Edits to a nanobody modelled against the Sordariomycetes protein HGH1 homolog

Target sequence, protein HGH1 homolog: MPTELEELVGFIADPKPEIRALATEHLIPYSTSQPDIFKVESYKPVKNLKLLIRDNPKIAEHVITILINLAADRDVLEILATDDKFLDEILRQIIVSKRIHYSVPMS

Starting nanobody, numbered sequentially along the chain: DVQLQESGGGSVQAGGSLTLSCTASGLTSIFYRLGWYRQAPGKERELIATIDISGRPYYKDSVQGRFIITRDNTGDNTKSTVTLQMNRLKPEDTAVYYCNTRNILTGVDTWGQGTRVTVSS

This is the structural model for those sequences.
């Protein structure tokens, strides 16, 4: 039987966005306290999280927070840093977010 | 508080079938694992089957292929009905069966009062 945390990690890829949103929200503390659960099945949880950076803004925010926390691990950092498509999407997300909230005076 | 209403127990001949039902109310989140346990006289309570909010089941090896757990949630997720279809019953399945809810975020269990199942050879 899966542990409670294993069950929660399994909801990352759930087809229902409301389940993904709540699961990613509750996983944020575990990305710091128990990062090894995200490395199971040849880093399948990390790979699933990468796909969710294109999800709705609330889910994407949770997922980016989790991935930043997991990047403290060198192996996860290398997986993220060597994926050019992922890096391009992160940059696109930053640009879109700043256009919505952005009004910076010129220096 | 979570409240459980169990039904469906009884007596059946070996090879027969029974369906157990449990309605859980007062659920405060979507993250409840629902399940069935059983306890035969003189033995410890044992897990039989669980089912999560997405409908993913887990079965004890000895009941795999004979028992089917299903779950139906209300739209607001404050109530759920969990059902255990028990097929090809054996005398060894004789026990008191307990409905269980477990909040996977807090680890808190709630238990039903138990439903007796007797399988005659």
């Amino acid at each position: 039987m899966p542990t409670e945390l294993e069950e929660l990690v399994g909801f990352i890829a759930d087809p229902k966005p409301e389940i993904r949103a709540l699961a990613t929200e509750h996983l944020i503390p575990y990305s710091t306290s128990q990062p090894d659960i995200f490395k199971v099945e040849s880093y399948k949880p990390v790979k699933n999280l990468k796909l969710l950076i294109r999800d709705n803004p609330k889910i994407a925010e949770h997922v980016i927070t989790i991935l930043i926390n997991l990047a403290a691990d060198r192996d996860v950092l290398e997986i993220l840093a060597t994926d050019d498509k992922f890096l391009d999407e992160i940059l696109r997300q930053i640009i879109v977010s700043k256009r919505i909230h952005y009004s910076v005076p010129m220096s | 508080d979570v409240q459980l209403q169990e039904s469906g127990g009884g007596s059946v001949q070996a090879g027969g079938s029974l369906t157990l039902s449990c309605t859980a109310s007062g659920l405060t989140s979507i993250f409840y694992r629902l399940g069935w346990y059983r306890q035969a006289p003189g033995k410890e309570r044992e897990l039989i089957a669980t089912i999560d909010i997405s409908g993913r089941p887990y079965y004890k090896d000895s009941v795999q292929g004979r028992f089917i757990i299903t779950r139906d949630n209300t739209g607001d997720n404050t109530k759920s009905t969990v059902t255990l279809q028990m097929n090809r019953l054996k005398p060894e399945d004789t026990a008191v069966y307990y409905c269980n809810t477990r909040n996977i975020l807090t680890g808190v269990d709630t238990w039903g009062q138990g439903t007796r199942v007797t399988v005659s050879s």

All structures and outcomes here come from computational prediction, not from an assay.

The first variant, made with the starting nanobody as template, is D52S+D109E. In CDR2, D52 lies against target F11 and E7, whose negative charge it shares, while D109 in CDR3 has no lasting contact. Predicted binding is much lower. No reliable pose emerges, so the loss cannot be assigned to either edit, and the template is kept.

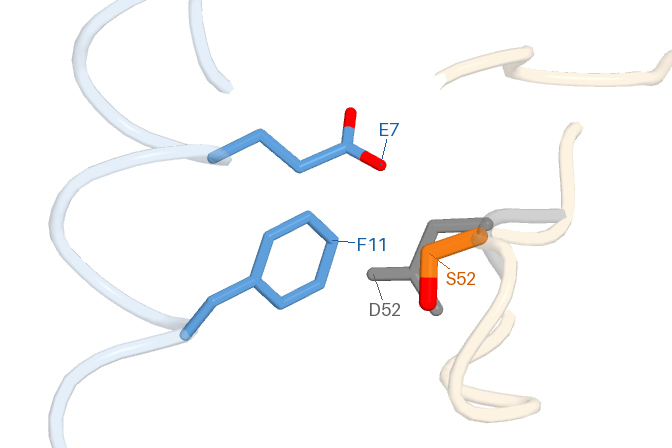
D52S beside target E7 and F11, with the old side chain in gray, the new one in orange and target residues in blue. Each close-up shows one of several predicted models, with close polar atoms joined by dashes; the text goes by what most predictions agree on, which may be fewer bonds.

In S54A+I104F, the original S54 of CDR2 hydrogen-bonds to target D14, and I104 of CDR3 rests on target E4 and E7. This variant is predicted to be a far weaker binder than the template. The model cannot place it with confidence. Alanine lacks the hydroxyl of serine, and phenylalanine may be too bulky at 104, so either edit could be responsible.

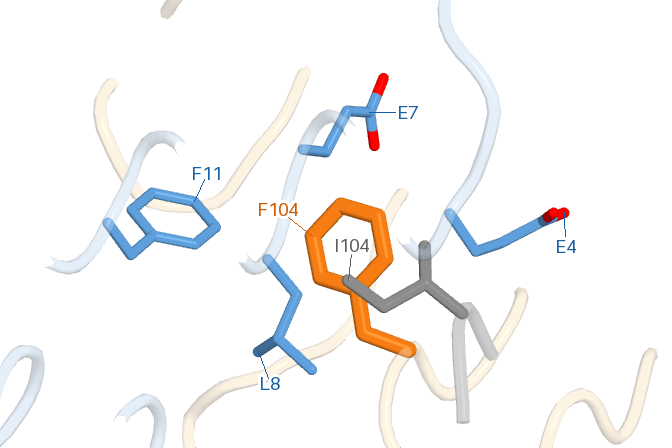
I104F with target E4, E7, L8 and F11.

S54R alone replaces the serine that hydrogen-bonds to target D14. Grafting it onto the template greatly loosens the predicted grip. R54 forms a salt bridge with target D14 and lies on F11, and binder F31 reaches target I19. However, binder I30, F31 and D52 lose contact with target L22, A23 and F11, respectively. The new salt bridge apparently does not compensate for the disturbed packing.

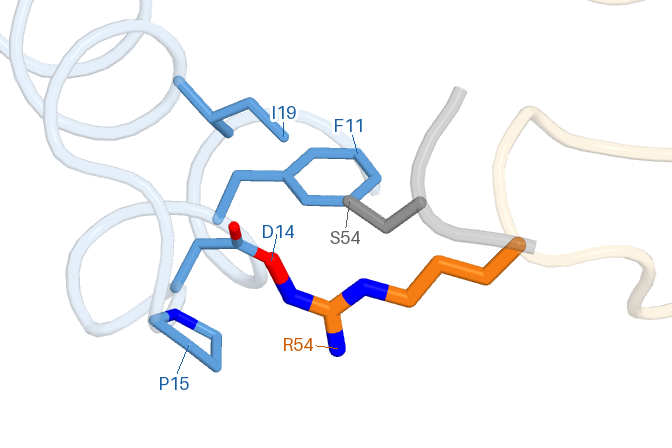
S54R with target F11, D14, P15 and I19.

R33Y+R102D replaces two arginines. R33 in CDR1 touches target M1, hydrogen-bonds to the P2 backbone and forms a salt bridge with E7, while R102 in CDR3 pairs with target E4. The edits make for a much worse binder in the prediction. No dependable pose is found. A likely cause is the loss of positive charge facing the glutamates, with D102 perhaps adding repulsion.

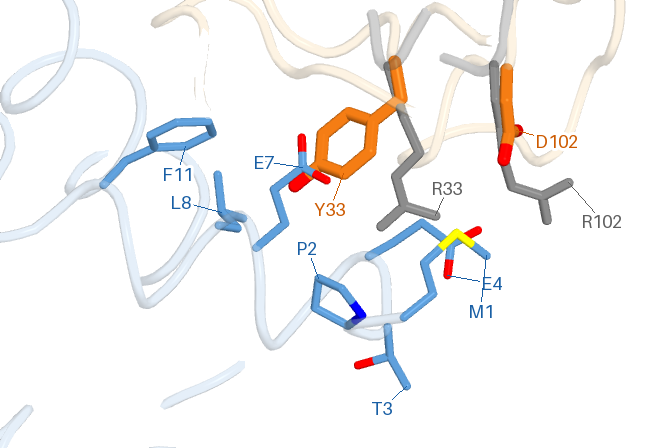
R33Y+R102D laid onto the template's pose, with target M1, P2, T3, E4, E7, L8 and F11.

R33H+T50I changes the arginine that contacts target M1, P2 and E7, along with a CDR2 threonine that also touches M1. Computed binding is much lower, and the binder's position is uncertain. Histidine is shorter than arginine and mostly uncharged, so it probably cannot maintain the salt bridge, although isoleucine at 50 may contribute to the loss.

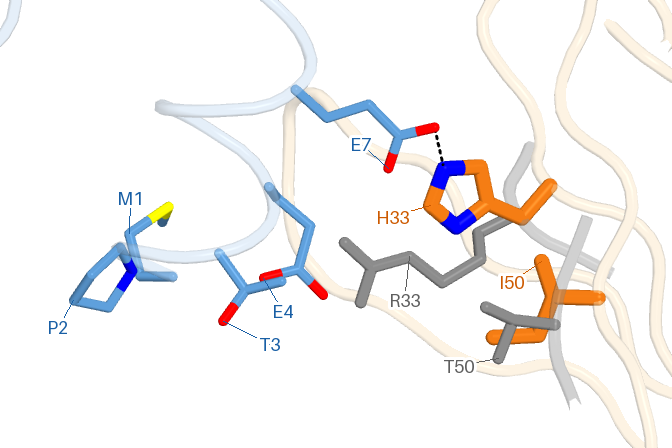
R33H+T50I with target M1, P2, T3, E4 and E7.

S54R+Y58S alters two CDR2 residues: S54, the partner of target D14, and Y58, which lies against target M1 and hydrogen-bonds to its backbone. The variant is predicted to bind far more weakly than the template and has no well-defined pose. Since S54R is already costly by itself, this says little about serine at 58.

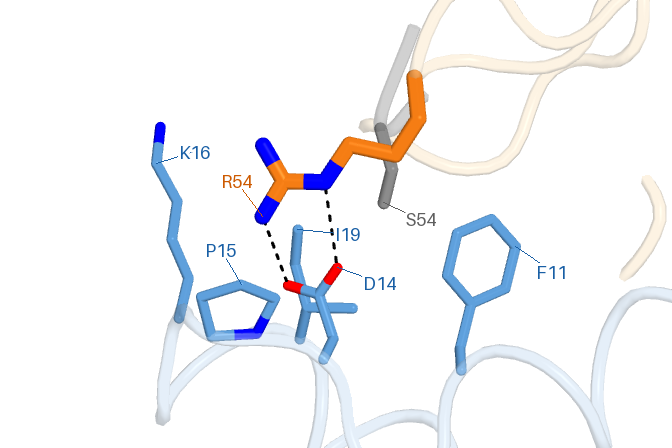
S54R with target F11, D14, P15, K16 and I19.

S29Y enlarges a CDR1 residue that has no persistent contact with the target. Adding it to the template loosens the modelled grip. Y29 makes no lasting contact either, so the contacts do not explain the decline.

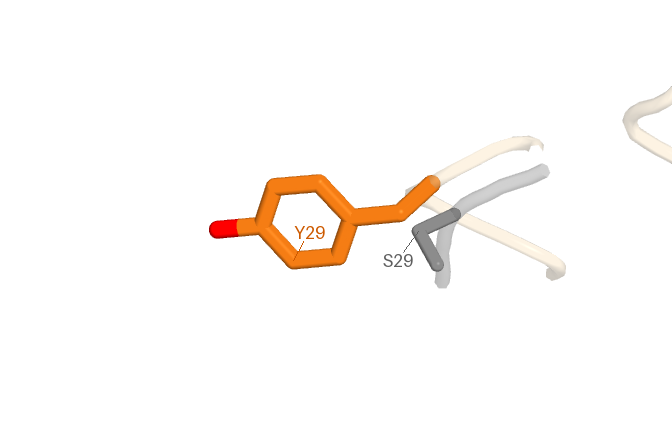
S29Y, with no target residue near enough to be drawn.

D52V+I104K replaces the aspartate beside target E7 and F11 and the isoleucine on target E4 and E7. The result is predicted to be a much worse binder, with no trustworthy pose. Removing an acid and adding a base might seem to suit these glutamates, but a better charge balance appears insufficient here. The starting nanobody remains the template.

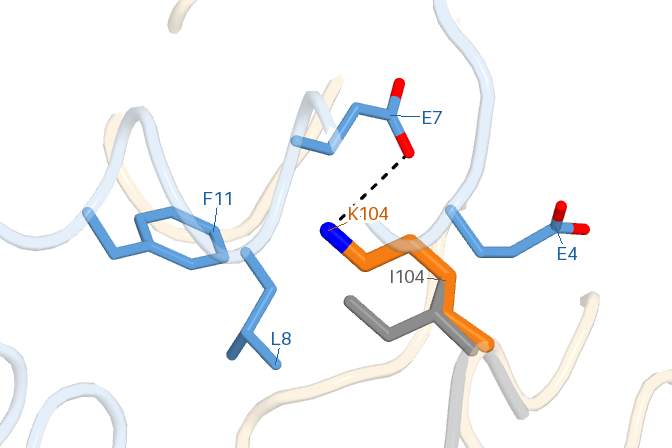
I104K with target E4, E7, L8 and F11.

D52S+S54R changes both the aspartate next to target E7 and F11 and the serine bonded to target D14. Predicted binding is higher, and this variant becomes the template. S52 hydrogen-bonds to target E7. R54 lies on target F11, bonds to the G10 backbone and uses its own backbone to bond to E7. Binder I30, F31 and R33 gain contacts with target F11, I19 and E4, respectively, while binder I30, L47 and I104 lose those with target L22, M1 and E7.

Comparison with S54R alone shows that D52S is favorable when R54 is present. Replacing a repelling charge with a small hydrogen-bond donor probably lets CDR2 settle against target E7. The edits seem to depend on each other, since D52S also appears in the unfavorable D52S+D109E.

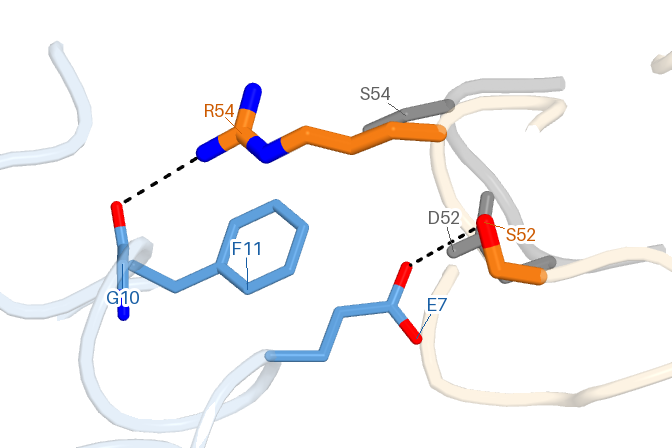
D52S+S54R with target E7, G10 and F11, the old binder laid onto the new pose.

Y58L+L105I is made on this template, where Y58 touches target M1 and P2, and L105 in CDR3 sits against target L8, L22 and H26. The variant is computed to be a far weaker binder and cannot be positioned reliably. Both replacements are hydrophobic, so shape may matter: isoleucine branches closer to the backbone than leucine and could fit poorly at 105. The two effects are not separated.

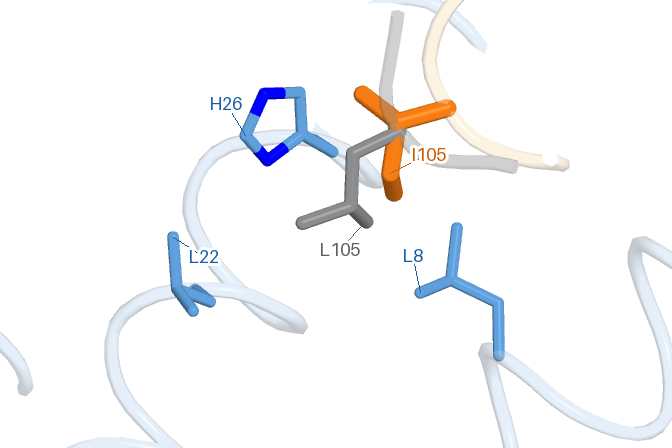
L105I with target L8, L22 and H26.

R54S+Y58K removes the arginine that engages target E7, G10 and F11, and the tyrosine on target M1 and P2. Grafting the pair onto the template sharply loosens its predicted grip, leaving no convincing pose. As in the first variant, serines occupy both 52 and 54, which is consistent with S52 needing R54, although another edit is present each time.

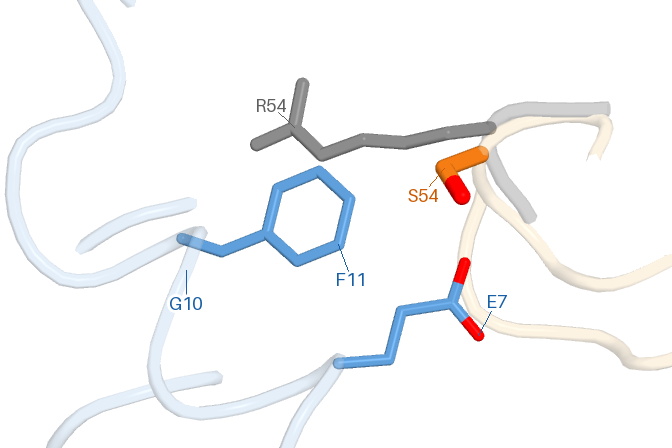
R54S laid onto the template's pose, with target E7, G10 and F11.

T28Y+N103H changes a CDR1 and a CDR3 residue, neither in steady contact with the target. The pair makes for a better binder in the model and is carried into the template. Y28 rests on target L22, H103 has no stable contact, and the pose shifts. Binder I30 gains target L8, and binder F31 moves from target F11 and I19 toward H26. Binder R33 loses its bond to the target P2 backbone but forms a salt bridge with E4. Covering a leucine with an aromatic ring plausibly helps, but neither edit is tested alone.

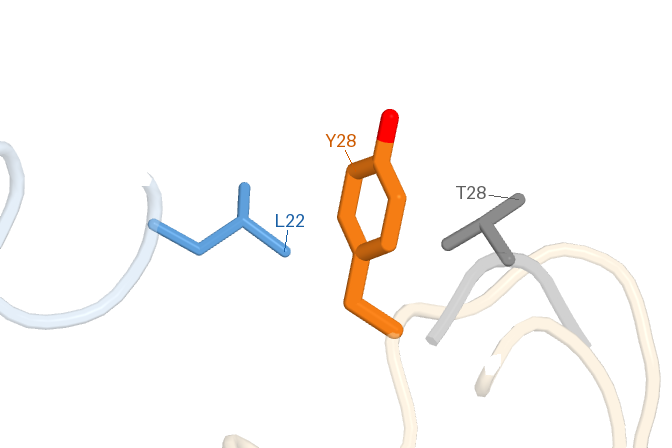
T28Y beside target L22.

I53R+R56H acts on CDR2. In the current template, I53 contacts target E7, L8 and F11, while R56 touches target P2, bonds to its backbone and forms a salt bridge with E7. Predicted binding is much lower, and no pose is well supported. The edits would put a charge against hydrophobic residues and remove one from beside a glutamate, and either could be damaging.

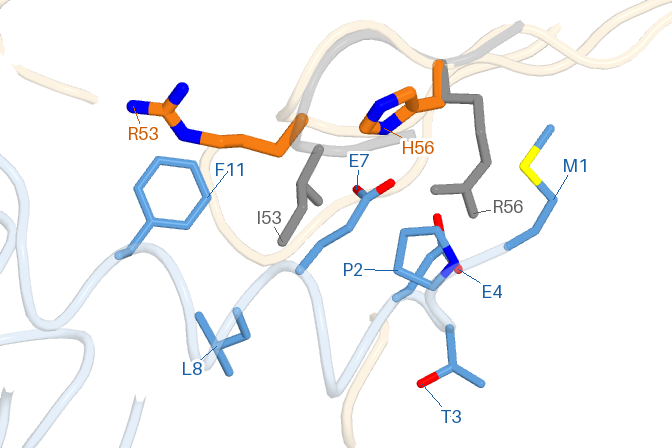
I53R+R56H laid onto the template's pose, with target M1, P2, T3, E4, E7, L8 and F11.

F31Y+R56Q alters the CDR1 ring that sits on target L8, L22 and H26, and the arginine that engages target P2 and E7. This variant is expected to bind far more weakly than the template, and its placement is unresolved. The added hydroxyl may be hard to bury among leucines, and glutamine cannot form a salt bridge. Both variants lacking R56 fare badly, though each carries a second edit.

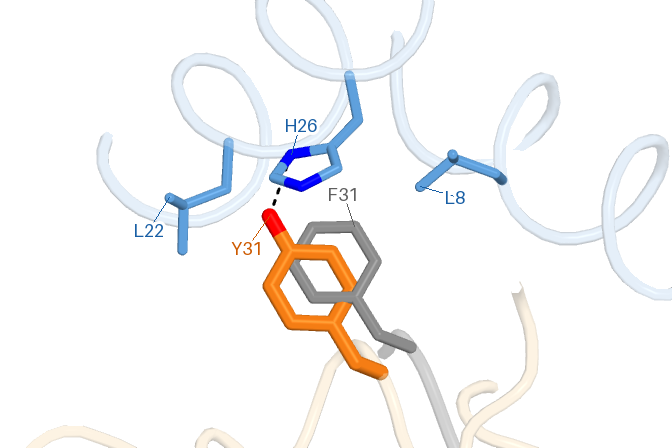
F31Y with target L8, L22 and H26.

R33Y+L105T replaces R33, now paired with target E4, and L105, now against target L8 and Y30. These edits greatly loosen the template's computed grip, and the model settles on no clear pose. Threonine is smaller and more polar than leucine and probably covers this surface less well, while tyrosine at 33 gives up a positive charge near the glutamate.

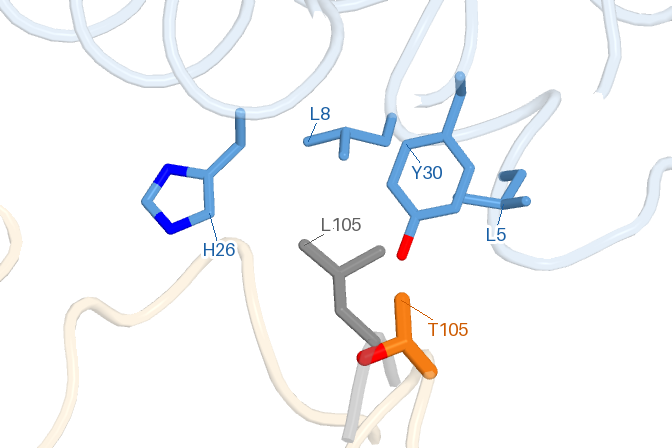
L105T with target L5, L8, H26 and Y30.

Y58K alone replaces a tyrosine that, in the current template, no longer touches the target consistently. It makes for a better predicted binder and is retained. K58 lies against target M1, and the backbone of binder I53 gains a hydrogen bond to target E7, while binder R33 loses its salt bridge with E4. The flexible lysine may let CDR2 sit more closely, and its charge may suit the acidic region, although it forms no salt bridge. The result suggests that the loss with R54S+Y58K comes from R54S, though the templates differ.

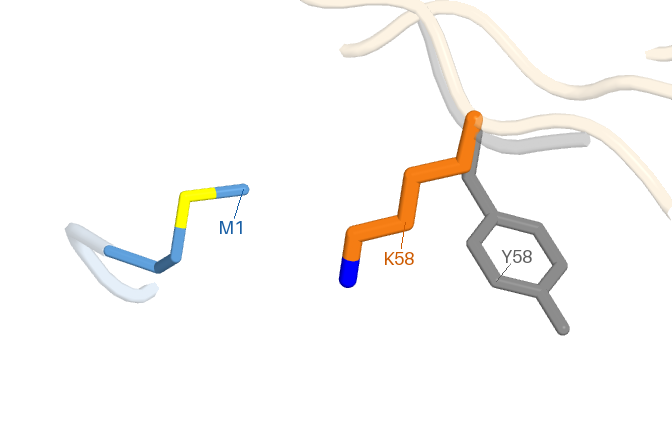
Y58K beside target M1.

This last variant, T28Y+D52S+S54R+Y58K+N103H relative to the start, is the best overall. It is predicted to bind far better than the starting nanobody, and its interface is modelled with confidence.

Final sequence: DVQLQESGGGSVQAGGSLTLSCTASGLYSIFYRLGWYRQAPGKERELIATISIRGRPKYKDSVQGRFIITRDNTGDNTKSTVTLQMNRLKPEDTAVYYCNTRHILTGVDTWGQGTRVTVSS

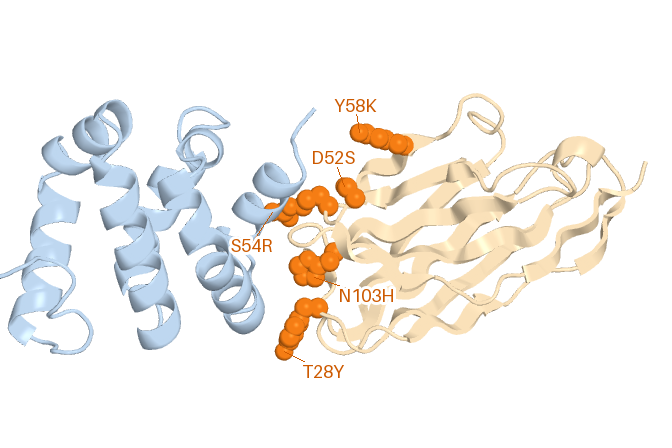
The final complex, with the target in pale blue, the binder in pale orange and side chains that differ from the start as orange spheres.

The predictions favor a binder that covers the hydrophobic helical surface formed by target L8, F11, I19, L22 and A23, extending to H26 and Y30. Aromatic residues at binder positions 28 and 31 and aliphatic ones at 30, 53, 104 and 105 provide this cover, with framework N77 also touching target I19. They also favor a CDR2 that surrounds target E7, with a small hydrogen-bond donor at 52, backbone hydrogen bonds from 53 and 54, and arginine at 56 for a salt bridge. Arginine at 54 lies on target F11, and lysine at 58 reaches target M1.

The predictions disfavor R54 while D52 remains beside target E7, and tyrosine at 29. Variants that replace R33, R56 or R102, or alter F31, I53, I104 or L105, all fare much worse, even when the change is conservative. Each of those edits comes paired with another, so these positions are best treated as suspected sensitivities, not individually established requirements.